# Editing a Nanobody Against a Bacterial DUF4214 Protein

The target is a DUF4214 domain-containing protein from Bacteria, and the binder is a nanobody, a single-domain antibody. Both are numbered sequentially along the chains shown here.

Target sequence: MKSALDEQIREFSPVDGSFLPLEGYFEEAFSSADPSEYYDAIFNLFERFPDDDGAGVFWSALHGMEAVGGYEEKLLAYFQRYPSEMTRTMLRRIRNSGVKQIGTTTIEGLL

Starting nanobody: DVQLQASGGGSVQAGGSLRLSCVASQNVSGFDAMGWYRQVPGSQRERVALIYDDEIYYAGSVEGRFTISRDNAKNSIYLQMNNLKPEDSAVYYCRADRVADYWGQGTQVTVSS

Predicted complex (target, then binder):
């Protein structure tokens, strides 16, 4: 069963072009007992806005996932299905940190 | 830990040029993403330009008129704004990102007709 916060992220659509409400949702998600429960909702959001960084707002979710960890296999799956600016950015940041593979997949080959 | 200082704003007539500067307290070559965003009071902030790795992105409304660049020797990023229009009037914020987001304090650009 998905939480109300999970649904708010999955169903988010900007009013008057504003992504600002997501900052509160991400703050709540990453203050929760298990932030990884929201990873699919966040990656779904990135997929729905594939040429966008939310006027900078999506970076809050990116930093949250990087701080918590455990996102890399999902990141790979979402990127391979439908690349987006944010998922490409996350892969590049992993590569730039010196990591060459996620599971058996070489990151450089994806970029 | 990282501080960004934005400057170069001002008033200019339509058709004019301005160059915005953003000086970082740390080496700018170490950032994955650097960019300029703008906001008109009462409106949504929008991305104007972004350097990400070796790729550069521009908003469609500024493409061909604005150029983002960086100068590692001066720990600076720039936005050269040519052929300015009244709709370019806004507060311009620089942003840099590595481990966390860092934002400048903003610099006002006002373009009169």

Every structure and ranking below is computed; none of it is a laboratory measurement, and whether any of these designs really binds is unknown.

The modelled site has three features. On the target's helices, Trp59 offers a broad aromatic surface next to His63. Nearby sits a strongly basic patch: Arg92, Arg93 and Arg95, with Thr89 and Asn96 among them. Acidic residues, Glu85 on a helix and Asp53 in a loop, lie on another side.

The starting nanobody meets the basic patch with Asp32 in CDR1 and with Tyr52, Asp53 and Glu55 in CDR2. Its CDR3 covers Trp59 and His63, while framework residues Tyr37, Gln44, Arg45 and Arg47 hold the loops around target Asp53 and Gly56. Each mutant below is compared with the template, the best design so far.

## D53Y

Binder Asp53, in CDR2, forms a salt bridge with target Arg95 and a hydrogen bond to Asn96. The edit replaces its short acidic side chain with a large, neutral aromatic one.

Carrying D53Y, the binder is predicted to form a weaker interaction with the target than the template does. The model cannot place Tyr53 with confidence. A likely reason is the lost negative charge, which suited the arginines here. The template stays as it was.

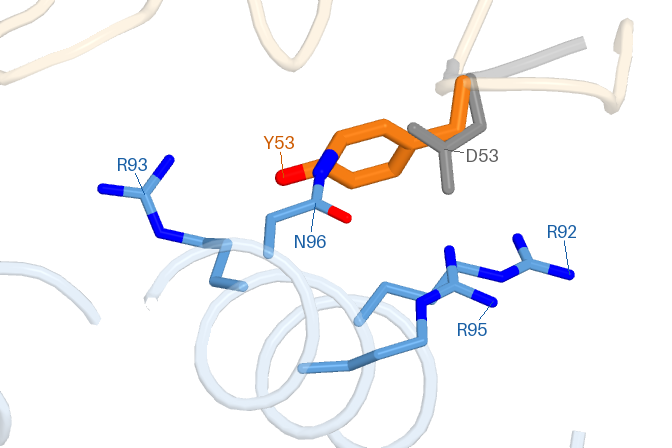
D53Y in close-up, with the old side chain gray, the new one orange and target residues Arg92, Arg93, Arg95 and Asn96 blue. Here and below, any dashes link polar atoms that lie close in one sampled model; the discussion ignores those that don't recur across predictions.

## R98M

Arg98, in CDR3, reaches target Arg93 through a hydrogen bond from its own backbone. The edit swaps a long charged side chain for a long uncharged one.

R98M is likely neutral for binding the target, relative to the template. Met98 keeps the same backbone hydrogen bond, which probably explains the tie, since that contact does not use the side chain. Arg98 stays in the template.

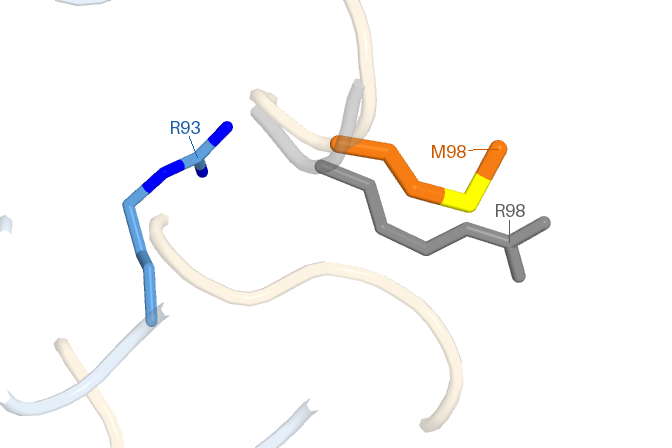
R98M beside target residue Arg93.

## Y52L

Tyr52, in CDR2, packs against target Thr89 and Arg92, and its side chain hydrogen-bonds to the backbone of Thr89. Leucine is smaller and purely hydrophobic, so it cannot make that hydrogen bond.

Binding of the mutant after Y52L is predicted to be better than that of the template. Leu52 now rests on Trp59 and Thr89. The gain plausibly comes from greasy contact with the tryptophan outweighing the lost hydrogen bond. Y52L is carried forward.

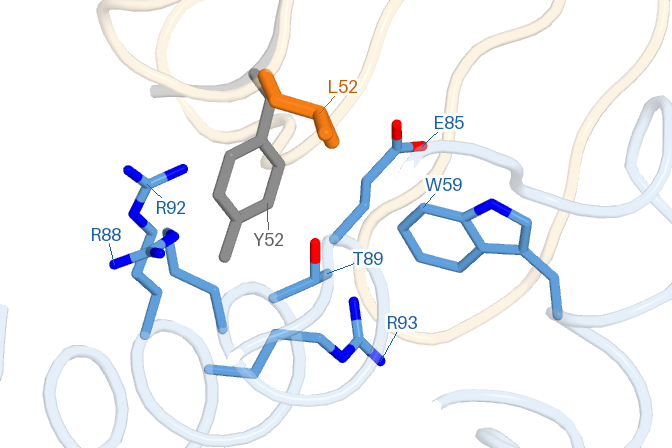
Y52L among target residues Trp59, Glu85, Arg88, Thr89, Arg92 and Arg93.

## R95S

Binder Arg95, in CDR3, lies against target Trp59. The edit cuts this long side chain down to a small polar one.

R95S is likely a setback, and a large one. Ser95 has no confidently modelled position. It is probably too short to cover the tryptophan as arginine did. The template keeps Arg95.

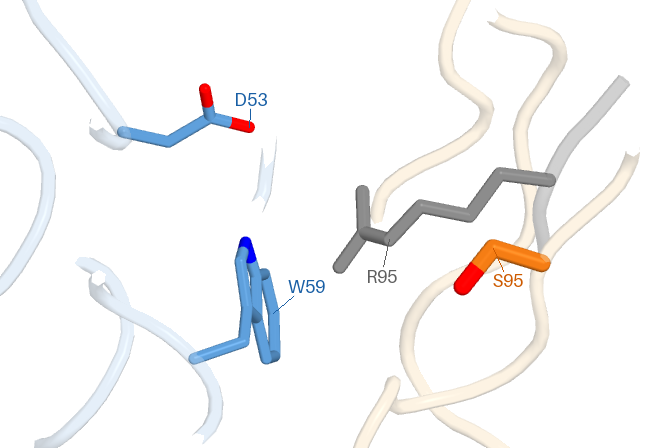
R95S near target residues Asp53 and Trp59.

## D53W and D97Q

Two edits arrive together. Binder Asp53 now has only light contact with target Arg92 and Asn96. Asp97, in CDR3, does more: it packs on Trp59, hydrogen-bonds to His63 and forms a salt bridge with Arg93. The mutant puts a bulky aromatic at 53 and a neutral amide at 97.

Set against the template, the D53W and D97Q pair is predicted to underperform it by a wide margin. Neither new side chain settles into a reliable position. Both edits remove a negative charge facing a basic patch, which may explain the loss, though their shares cannot be separated. Neither is kept.

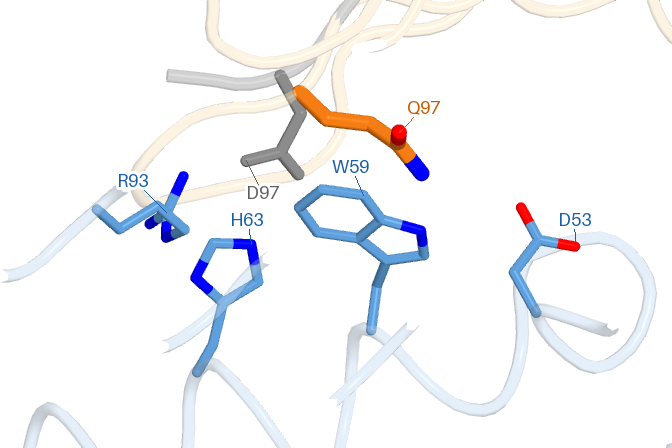
D97Q, from the mutant that also carries D53W, laid onto the earlier design's pose near target residues Asp53, Trp59, His63 and Arg93.

## R98K

Arg98 still offers its backbone hydrogen bond to target Arg93. Lysine keeps the positive charge in a differently shaped side chain.

Carrying R98K, the binder is predicted to form an interaction with the target that matches that of the template. Lys98 retains the backbone contact, and binder Asp53 gains a hydrogen bond to Asn96 without a visible benefit in the ranking. The template is unchanged.

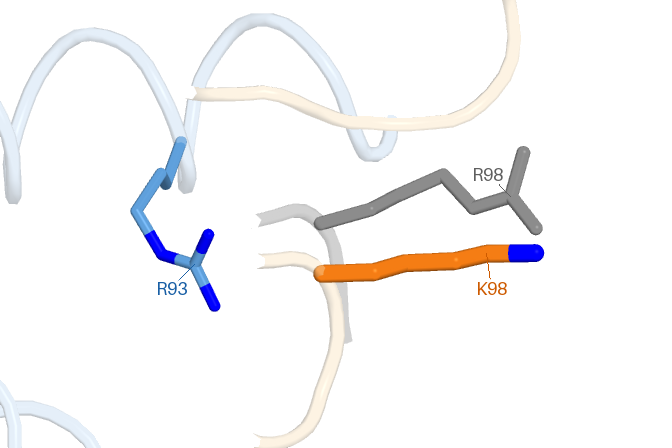
R98K beside target residue Arg93.

## Y57K and V99T

Tyr57, at the end of CDR2, has no steady contact with the target. Val99, in CDR3, gives a backbone hydrogen bond to His63. The mutant introduces a positive charge at 57 and a small polar side chain at 99.

Together, Y57K and V99T are likely beneficial for binding the target relative to the template, and strongly so. Lys57 now packs on Glu85 and forms a salt bridge with it, while Thr99 simply repeats the old backbone contact. The new pairing of opposite charges is the more visible change, but this mutant alone does not divide the credit. Both edits are carried forward.

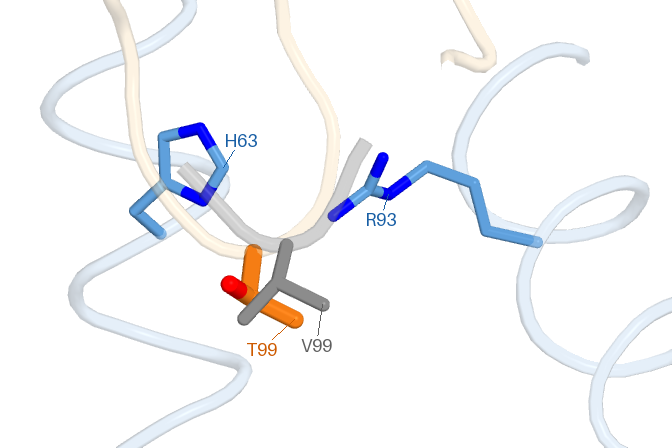
V99T, from the mutant that also carries Y57K, near target residues His63 and Arg93.

## K57R

Lys57 now packs on target Glu85 and holds a salt bridge to it. Arginine is the other long, positively charged option.

Binding after K57R is predicted to be on par with that of the template. Arg57 reproduces both contacts with Glu85, so positive charge and reach probably matter more here than the exact side chain. Lys57 stays.

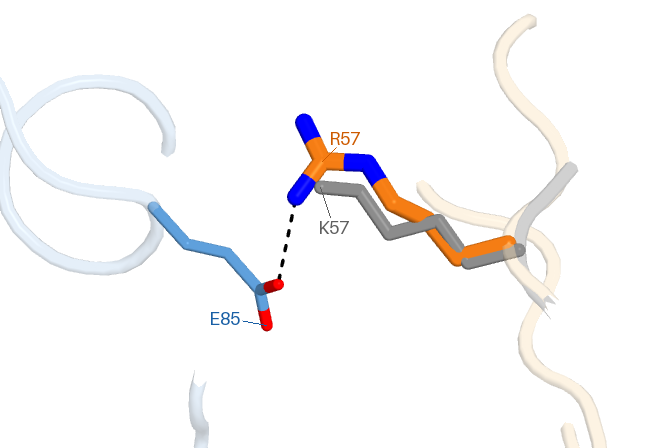
K57R beside target residue Glu85.

## D32R and L50W

Asp32, in CDR1, forms a salt bridge with target Arg93. Leu50, in CDR2, lightly touches target Asp53 and Glu85. The mutant reverses the charge at 32 and puts a much larger side chain at 50.

The D32R and L50W pair is likely a setback, again a large one. The model is unsure where either new side chain goes. An arginine at 32 would probably be repelled by the target's own arginines, but the bulk added at 50 could also contribute. Neither edit is kept.

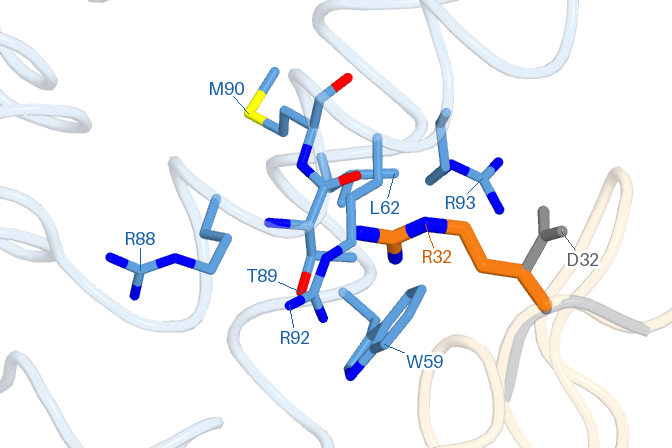
D32R, from the mutant that also carries L50W, laid onto the earlier design's pose near target residues Trp59, Leu62, Arg88, Thr89, Met90, Arg92 and Arg93.

## R98T and D101Y

Arg98 contributes its backbone hydrogen bond to target Arg93. Asp101, near the end of CDR3, only grazes Gly56, Trp59 and His63. The edits place a small polar residue at 98 and a large aromatic at 101.

Ranked against the template, the R98T and D101Y set is predicted to fall far short. Thr98 keeps its backbone contact and Tyr101 packs on Trp59. Yet Arg45 loses its hydrogen bond to the backbone of Ala55, and Thr99 loses its own to His63. The bulk of Tyr101 may disturb its neighbors, though the pair leaves this unproven. The template stands.

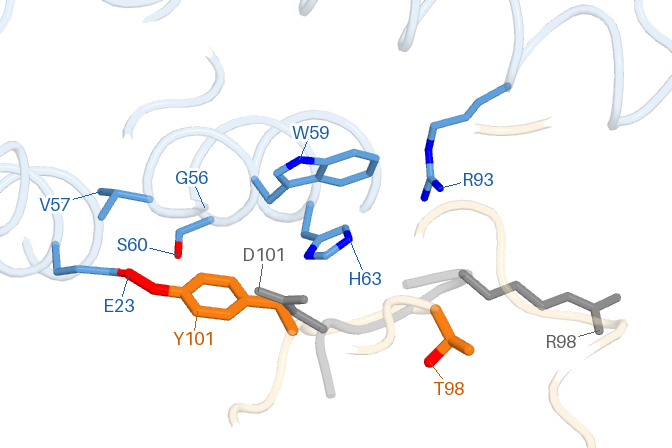
R98T and D101Y among target residues Glu23, Gly56, Val57, Trp59, Ser60, His63 and Arg93.

## T99A

Thr99 reaches target His63 through a backbone hydrogen bond. Alanine removes the hydroxyl group and leaves a minimal side chain.

Carrying T99A, the binder is expected to form an interaction with the target about equal to that of the template. Ala99 makes the same backbone contact, so the threonine side chain probably adds little. Thr99 remains.

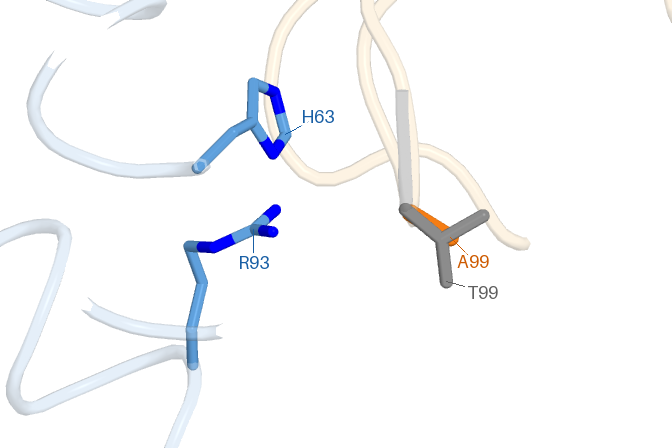
T99A near target residues His63 and Arg93.

## R95L

Binder Arg95 still packs on target Trp59. Leucine is hydrophobic but shorter, and it has no charge.

R95L is likely detrimental to binding the target relative to the template, by a large margin. Leu95 has no lasting contact with the target. Asp101 gains a hydrogen bond to Ser60, but Arg45 loses its hydrogen bond to the backbone of Ala55 and Lys57 no longer packs on Glu85. Leucine probably lacks the reach to cover Trp59. Arg95 is kept.

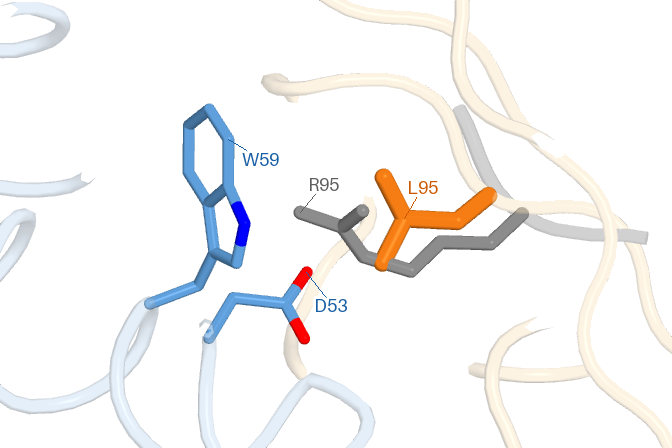
R95L near target residues Asp53 and Trp59.

## K57N and A100I

Lys57 packs on target Glu85 and forms a salt bridge with it. Ala100, in CDR3, makes only slight contact with His63. The mutant has a short neutral amide at 57 and a larger hydrophobic residue at 100.

Binding after K57N and A100I is predicted to be worse than that of the template. Asn57 has no steady contact, Ile100 still only brushes His63, and binder Asp53 stops packing on Arg92. The missing charge pair with Glu85 is a plausible cause, but the edits came together. Neither is carried forward.

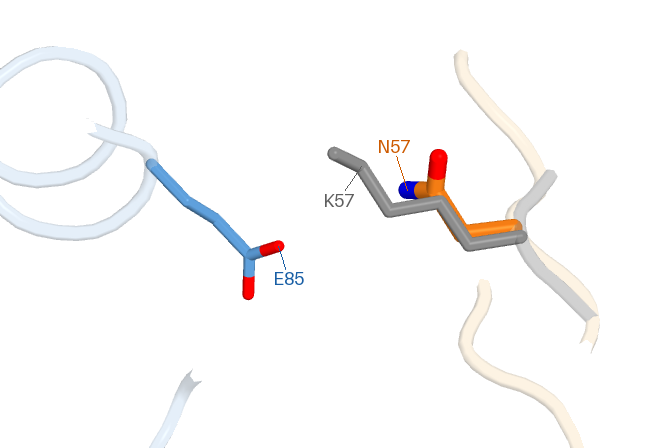
K57N, from the mutant that also carries A100I, beside target residue Glu85.

## R98F

Arg98 is again the residue whose backbone hydrogen-bonds to target Arg93. This edit gives it a bulky aromatic side chain.

R98F is likely a wash. Phe98 preserves the backbone contact, and its ring adds no listed contact with the target. The side chain probably has little role here. The template is unchanged.

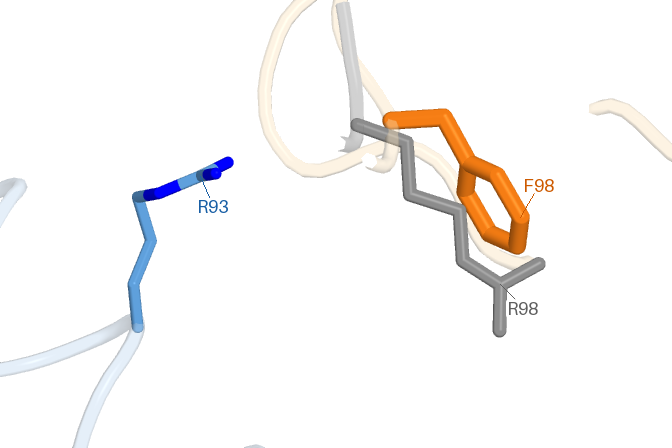
R98F beside target residue Arg93.

## A100Y

Ala100 sits at the edge of the contact with target His63. Tyrosine adds a large aromatic ring and a hydroxyl group.

Measured against the template, A100Y is predicted to match it. Tyr100 touches His63 as lightly as alanine did, so the extra size seems to gain nothing. Ala100 stays.

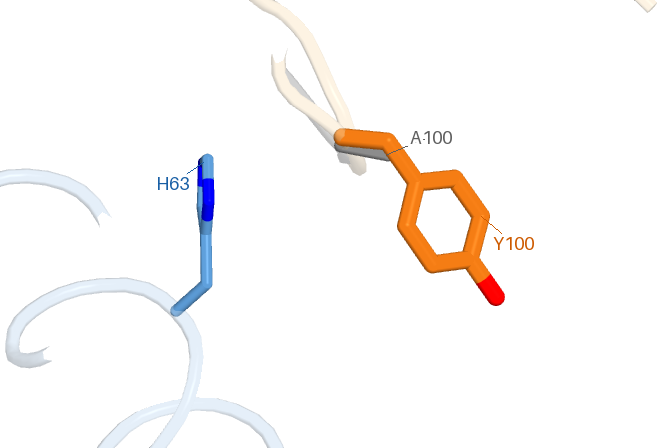
A100Y beside target residue His63.

## L52R and D54S

Leu52 packs on target Trp59 and Glu85, while Asp54 has no steady contact. The edits put a long positive charge at 52 and a small neutral residue at 54.

Carrying L52R and D54S, the binder is predicted to form a far weaker interaction with the target than the template does. Arg52 hydrogen-bonds to Thr89 but sits close to Arg92, a residue of like charge. Binder Asp53 also loses its packing on Arg92 and its salt bridge with target Arg95. Repulsion is a reasonable suspect, though the contribution of D54S is not isolated. Neither edit is kept.

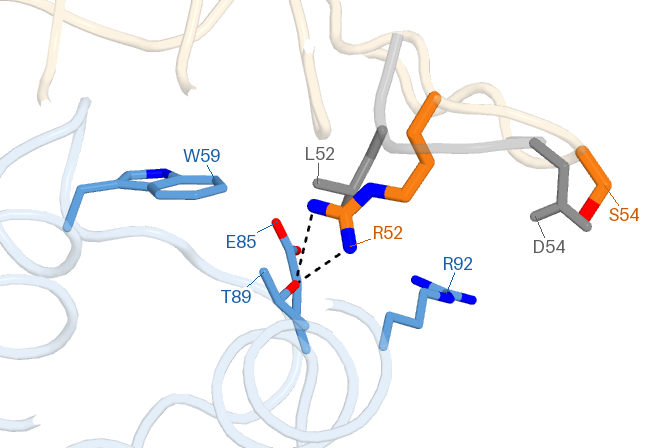
L52R and D54S among target residues Trp59, Glu85, Thr89 and Arg92.

## R95F

Binder Arg95 covers target Trp59. Phenylalanine gives up the charge but brings a flat aromatic ring.

R95F is likely neutral for binding the target, relative to the template. Phe95 still packs on Trp59, which probably compensates for the lost arginine. Elsewhere, Tyr37 packs on target Asp53 and Gly56 and Asp101 hydrogen-bonds to His63, while Lys57 loses its packing on Glu85. Arg95 stays.

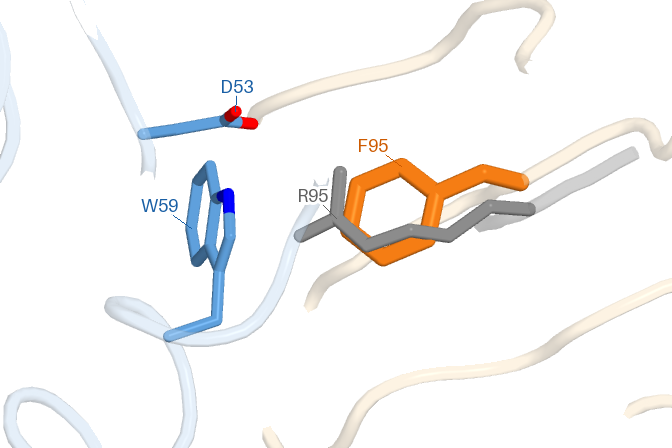
R95F near target residues Asp53 and Trp59.

## D32F

Asp32 holds a salt bridge with target Arg93. The edit trades that charge for a large aromatic side chain.

Binding after D32F is predicted to be better than that of the template. Phe32 packs on Trp59, Thr89, Arg92 and Arg93, and binder Asp53 gains a hydrogen bond to Asn96 while losing its packing on Arg92. The broader contact surface of phenylalanine probably outweighs the lost salt bridge. D32F is carried forward.

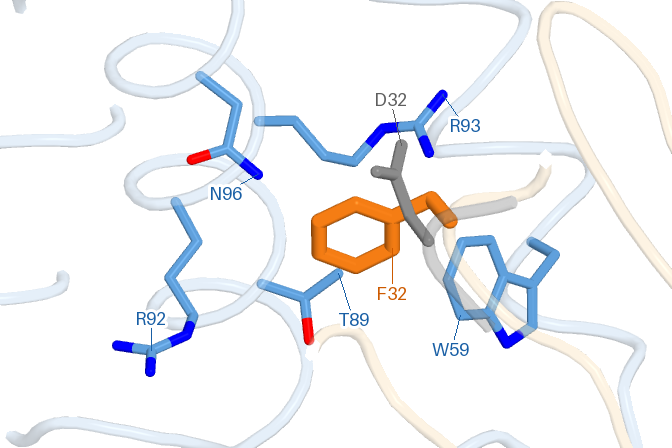
D32F among target residues Trp59, Thr89, Arg92, Arg93 and Asn96.

## D53R

Binder Asp53 hydrogen-bonds to target Asn96. Arginine is longer and reverses the charge.

D53R is likely a setback, and a severe one. The model finds no dependable position for Arg53. Repulsion from the target's arginines is the likely problem. Asp53 is kept.

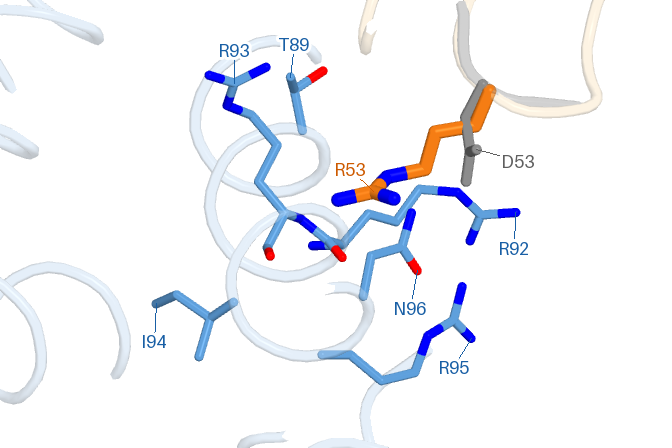
D53R laid onto the earlier design's pose, near target residues Thr89, Arg92, Arg93, Ile94, Arg95 and Asn96.

## The best design

The overall best is the template with D32F, Y52L, Y57K and V99T. It is predicted to rank far better than the starting nanobody, with a confidently modelled interface.

Best design: DVQLQASGGGSVQAGGSLRLSCVASQNVSGFFAMGWYRQVPGSQRERVALILDDEIKYAGSVEGRFTISRDNAKNSIYLQMNNLKPEDSAVYYCRADRTADYWGQGTQVTVSS

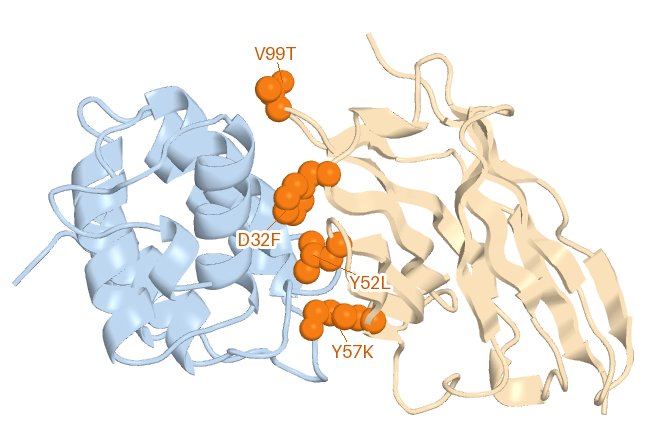
The whole complex, with the target pale blue, the binder pale orange and the side chains that differ from the start shown as orange spheres.

## What this target wants from a binder

The predictions favor covering Trp59 and matching charges on either side of it. Position 32 favors a broad aromatic such as phenylalanine over aspartate, and position 52 favors leucine over tyrosine. Position 95 needs a side chain that can cover the tryptophan: arginine and phenylalanine do, serine and leucine do not.

Facing the target's arginines, aspartate is the best residue tried at 53. Asp97 also looks worth keeping, although its only replacement came alongside D53W. Adding positive charge near this patch is best avoided: D53R fares badly alone, as do D32R and L52R in pairs. Facing Glu85, the preference flips, and lysine or arginine at 57 looks suitable. The evidence there is less clean, because both the gain from Y57K and the loss with K57N came with second edits.

Positions 98 and 99 contribute through their backbones and tolerate varied side chains, so they offer little to gain. Position 100 accepts tyrosine without benefit. Bulk at 101 calls for caution, since D101Y did poorly alongside R98T. The framework contacts from Tyr37, Gln44, Arg45 and Arg47 were never edited, so the safest course is to preserve them.